Target: a HEPN domain-containing protein from Eubacteriales.

Target sequence: MQKEINYYTFADNDYEFLKINMKEGRVFNAMTSIAQNVCEGFLKHLIDCYCTDIDCTAALKTHSLKRMIRFLNDNLTDFEIDKTKVILADGYYFSARCPGDESFFANEEDVKICWEAVEETKKAVDGYLEKHGGRNFL

Starting minibinder: HESPEERFERIYREMLAEFKRRGMSEDDFELMEVFRQQFQERLEKNRNDPEEQRRLLRLFRNLLRILLD

Folding the sequences together gives this model.
């Protein structure tokens, strides 16, 4: 029996990875980059499912959580998210991907901020899915 | 040379000037102000940790660059 493959189910798979590592008190650079990517996947699921009658190509190609949230706020009624909490995770996009002048190692506060962004994003997306008859895979 | 607080204010001032040149929305301006306040508090909390202050300045700059996009 194969799990359905979409933005939500891929994000949710990595969400479980983050949840286990947070529960065990782990601090890894990968947790910040995965957290940003998990937020991205949950938001893109809503874009992919509920914005099909408009051009969403740019929104599906971006890695900017700010742009995805802006797109969702502009195009979905009653979508609610604490965007300042979530957009903080965008700050870790560069630091976790490639070594460079703006790179650094993540610490405890970094992974906590990123985890809180994931929790807020999942809560907002799951809440929208529940209100609008979408599929909840948890 | 430049203190971490002076560098923070310079980064903000330079990014604010760039946002104004690009005609930033009120929404983007509000985000920038919220993040300025958050990072100012984090820098003050960590005033005795130079390594953490360097980290926070890099993170702040990265975040503001993403807001420009």

All structures and outcomes here are computed predictions about the binding interface, not measurements.

The first candidate is R55A, and predicted affinity holds. Arg55, on binder helix 3, lies against target Phe104, hydrogen-bonds to Asn107 and forms a salt bridge with Asp110. Alanine keeps only the Phe104 contact, but binder Arg42 picks up Asp110, which may compensate. The starting design remains the running best.

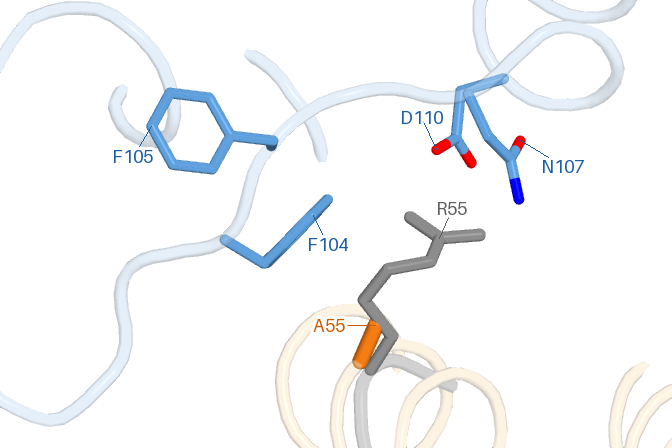
R55A, with the old side chain in gray, the new one in orange, and target Phe104, Asn107 and Asp110 in blue. Throughout, dashed lines are the polar contacts of just the one model drawn; the description keeps to bonds found in a majority of the models.

Under R55F, the interface is predicted to become stronger. The ring gives up arginine's contacts and settles against target Tyr92, Ser95 and Arg97. On binder helix 2, Phe39 now meets target Leu88, Arg42 hydrogen-bonds to target Tyr92, and Lys45 pairs with target Glu109. Alanine brought no gain, so the benefit probably comes from adding the ring. This becomes the running best.

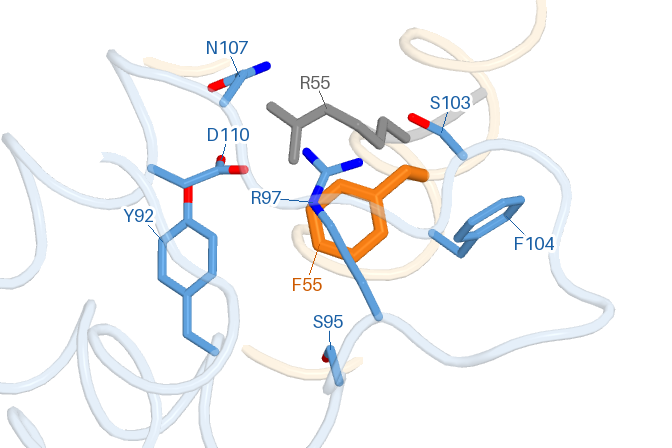
R55F among target Tyr92, Ser95, Arg97 and Phe104.

For modelled binding, F35H is harmful. Phe35, on binder helix 2, covers target Thr84, Ile87 and Leu88. Histidine adds a hydrogen bond to the Thr84 backbone but loses Ile87, suggesting that a smaller, polar ring suits this largely nonpolar patch less well. Phe35 stays.

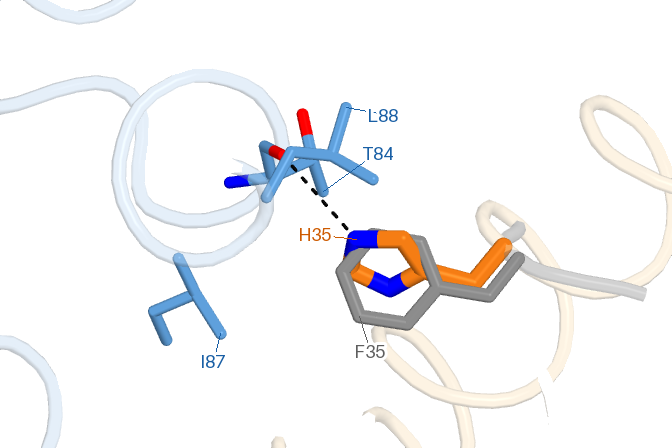
F35H beside target Thr84, Ile87 and Leu88.

As a result of E52L, predicted affinity falls sharply. Glu52, on binder helix 3, forms a salt bridge with target Arg97 and hydrogen-bonds to Ser103 and Asn107, though it sits near the like charge of Asp110. Leucine only grazes Asn107. Losing the polar bonds apparently outweighs any relief from repulsion, and the substitution is dropped.

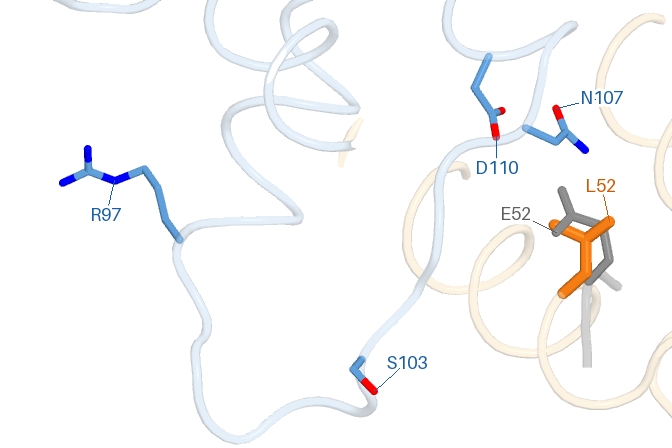
E52L with target Arg97, Ser103, Asn107 and Asp110.

Under F35I, the modelled interface becomes much weaker. Where phenylalanine spans target Thr84, Ile87 and Leu88, isoleucine just brushes Leu88. Binder Leu31 gains contact with target Ile87 without rescuing the design. Hydrophobicity alone seems insufficient without the ring's reach, and the running best is unchanged.

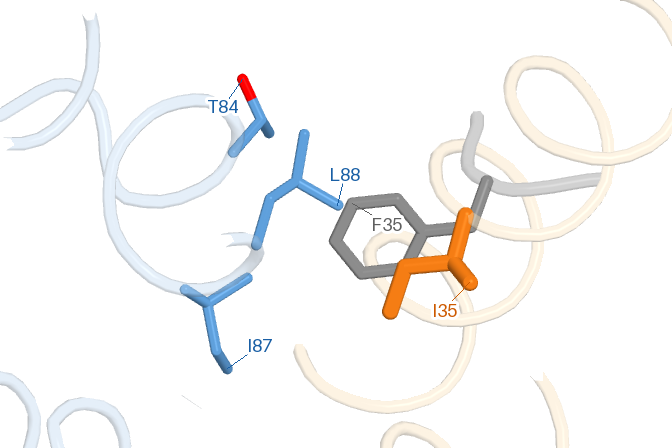
F35I facing target Thr84, Ile87 and Leu88.

For predicted binding, L59F is detrimental. At this position on binder helix 3, both side chains rest on target Gly91 and Tyr92, and binder Leu67 even gains packing against target Lys66. The contacts do not explain the decline. Leu59 is retained.

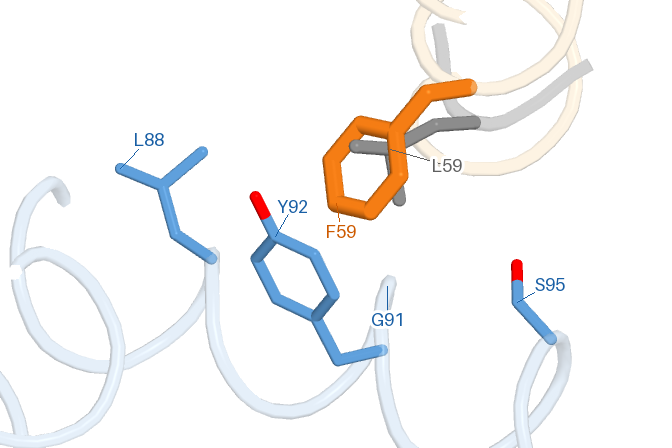
L59F near target Gly91 and Tyr92.

With V34A/F55A, computed affinity decreases. On binder helix 2, Ala34 scarcely reaches target Thr84, against which valine sat. Binder Ala55 touches target Phe104 but gives up the ring's contacts with Tyr92, Ser95 and Arg97, and binder Glu52 loses its salt bridge. Both substitutions remove packing, and their shares of the loss cannot be separated. Neither is kept.

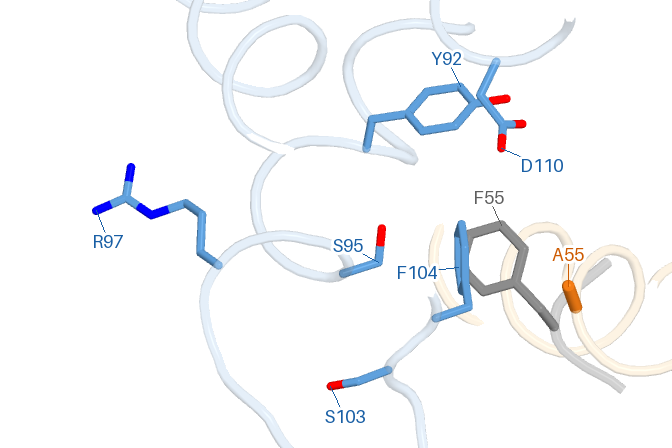
F55A with target Tyr92, Ser95, Arg97 and Phe104.

Under E51M/L68G, the interface is expected to be neither stronger nor weaker. On binder helix 3, Met51 keeps glutamate's contact with target Glu102 and adds Ser103, while position 68 has no lasting target contact as leucine or glycine. The running best still carries R55F alone.

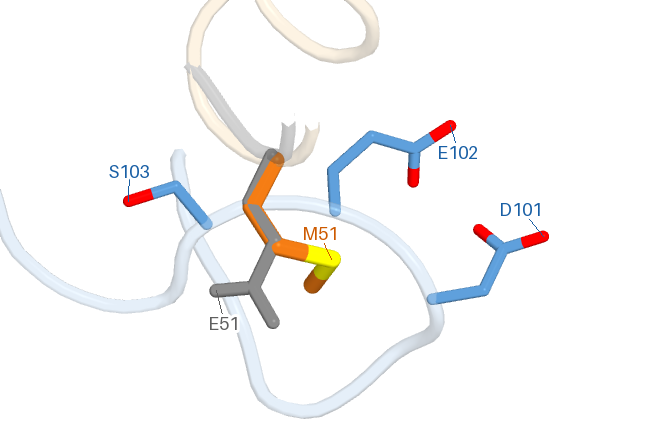
E51M beside target Asp101, Glu102 and Ser103.

For binding to the target, L67R is predicted to be very harmful. Leu67, near the end of binder helix 3, leans on target Ile87 and hydrogen-bonds through its backbone to target Lys66. The variant cannot be placed reliably, so its contacts are unknown. A positive charge may be poorly tolerated between a nonpolar side chain and a lysine. Leu67 stays.

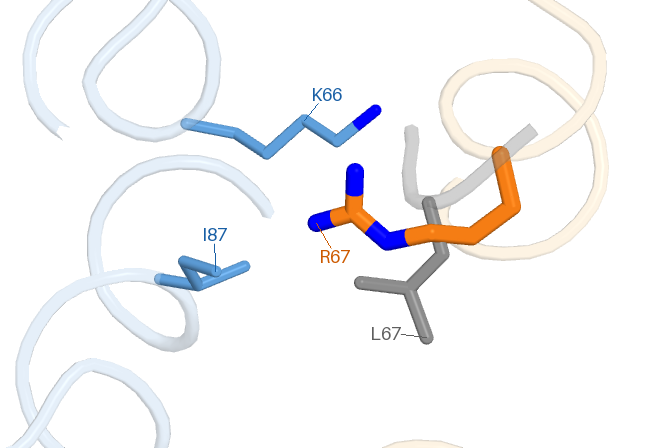
L67R laid onto the earlier design's pose, with target Lys66 and Ile87.

As a result of R36Y/E52R, predicted affinity increases. Binder Arg52 keeps a hydrogen bond to target Asn107, lets go of Arg97 and Ser103, and forms salt bridges with Glu109 and Asp110. Binder Phe55 shifts from target Arg97 to Phe104. Position 36, on binder helix 2, has no stable target contact before or after, so charge matching is the likelier cause, although neither substitution is tested alone. Both enter the running best.

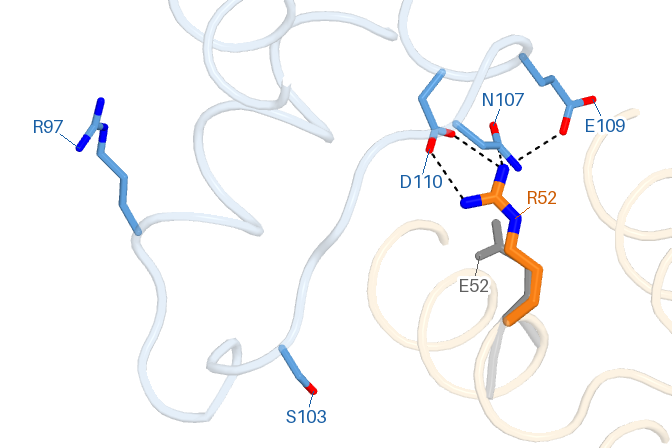
E52R among target Arg97, Asn107, Glu109 and Asp110.

Under F55L, the computed interface becomes weaker. Binder Phe55 at this stage touches target Tyr92 and Phe104, whereas leucine reaches only Phe104. As with alanine, the smaller side chain seems to fill this aromatic site less well. Phe55 is retained.

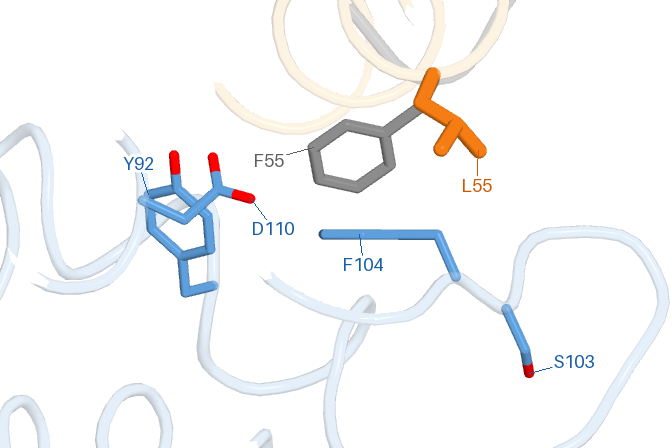
F55L near target Tyr92 and Phe104.

For modelled binding, L31Q is inconsequential. On binder helix 2, glutamine keeps leucine's contact with target Lys83 but loses Thr84. Binder Asp28 loses its salt bridge to target Lys66, while binder Arg58 gains a hydrogen bond to the backbone of target Ser95. These changes may offset one another, and the candidate is not adopted.

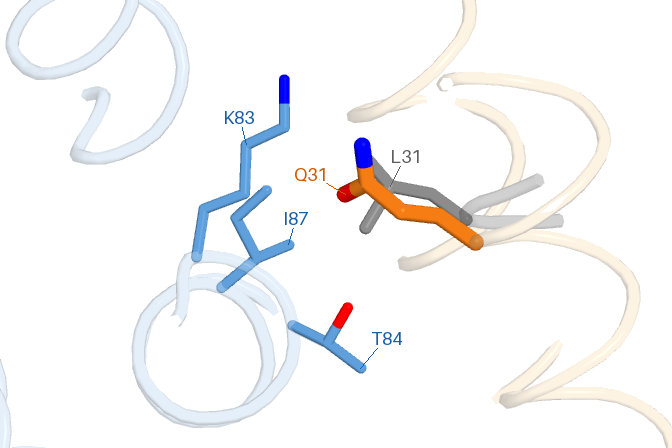
L31Q with target Lys83, Thr84 and Ile87.

With L59F, now made on the design carrying Tyr36 and Arg52, predicted affinity holds. The ring again takes over leucine's contacts with target Gly91 and Tyr92. Binder Phe55 loses target Tyr92, and binder Leu67 gains packing on target Lys66. The contacts leave unclear why the earlier penalty disappears. Leu59 stays.

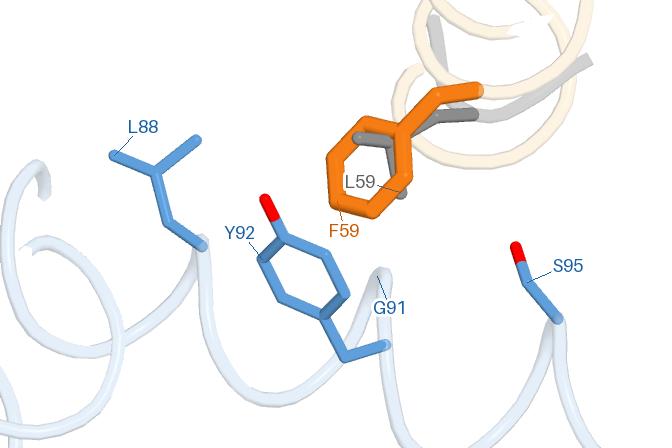
L59F among target Leu88, Gly91, Tyr92 and Ser95.

Under V34N, the interface is predicted to become stronger. Binder Val34 only skims target Thr84 in the running best, while asparagine hydrogen-bonds to it, plausibly making better use of a polar neighbor. Binder Phe39 also regains target Leu88, though binder Asp28 loses its salt bridge to target Lys66. V34N is carried forward.

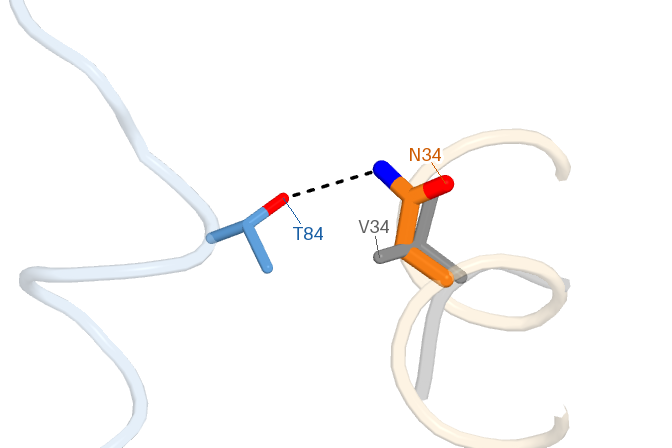
V34N beside target Thr84.

For computed binding, I66F/L67I is very harmful. On binder helix 3, Ile66 lies against target Lys66 and Asp90; phenylalanine keeps Asp90 but trades the lysine for Ser64 and Phe94. Binder Ile67 preserves the backbone hydrogen bond, while its packing moves from target Ile87 to Lys66. The helix end may be sensitive to side-chain shape, but neither substitution can be blamed alone. Both are dropped.

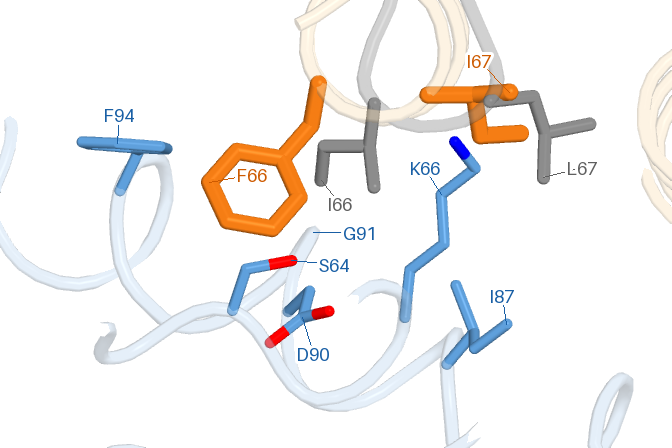
I66F/L67I with target Ser64, Lys66, Ile87, Asp90 and Phe94.

As a result of F35A, predicted affinity drops steeply. Alanine keeps none of the ring's contacts with target Thr84, Ile87 and Leu88, and binder Phe39 and Leu63 also lose target Leu88. Together with the histidine and isoleucine variants, this suggests that a large nonpolar ring anchors the patch. The running best keeps Phe35.

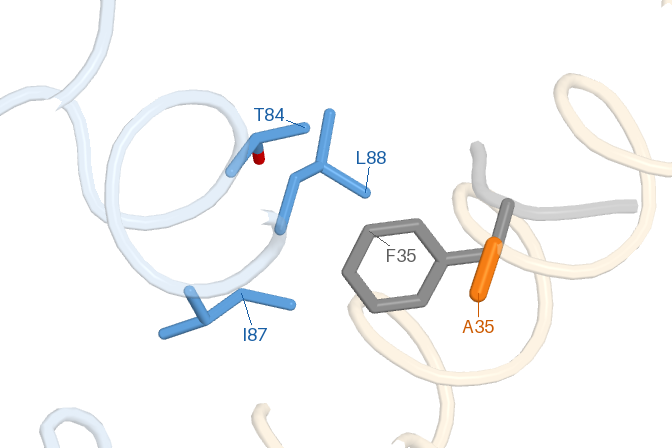
F35A opposite target Thr84, Ile87 and Leu88.

Under P4A/D27E, the modelled interface is about as strong as before. Position 4, on binder helix 1, makes no persistent target contact in either form. On binder helix 2, Glu27 preserves aspartate's salt bridge to target Lys83 and adds packing against it, so either acid appears to serve. The pair is not kept.

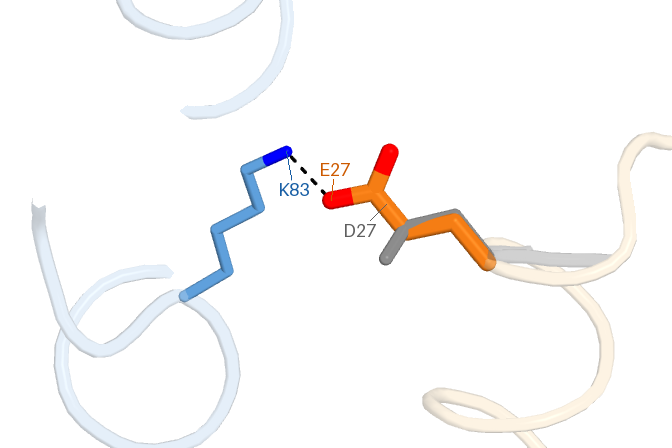
D27E beside target Lys83.

The overall best design carries V34N/R36Y/E52R/R55F. It is predicted to bind far better than the start, and its interface is modelled with confidence.

Final sequence: HESPEERFERIYREMLAEFKRRGMSEDDFELMENFYQQFQERLEKNRNDPERQRFLLRLFRNLLRILLD

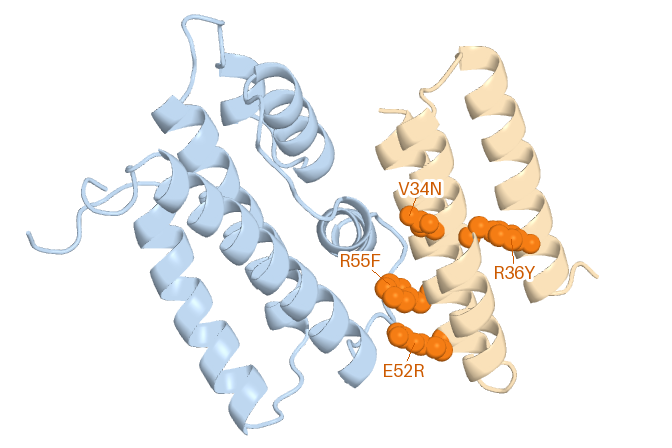
The whole final complex, with the target in pale blue, the binder in pale orange, and side chains that differ from the start as orange spheres.

The predictions favor a binder whose helices 2 and 3 present a nonpolar center bordered by polar partners. In the center, they favor phenylalanine at binder position 35, over target Thr84, Ile87 and Leu88, and at 55, against target Tyr92 and Phe104. Binder Leu59, Leu63, Ile66 and Leu67 continue this surface, though Leu63 is never varied.

Around it, they favor a hydrogen-bonding asparagine at binder position 34 for target Thr84, and a polar side chain at 52 that reaches target Asn107. Arginine, tested only alongside Tyr36, does best there and joins binder Arg42 in pairing with target Glu109 and Asp110. Either acid at binder position 27 suits target Lys83, and positions 4, 31, 51 and 68 tolerate the substitutions tried.

The predictions argue against smaller side chains in place of binder Phe35 or Phe55, leucine at 52, arginine at 67 and the I66F/L67I pair, and they show no gain from enlarging Leu59 to phenylalanine.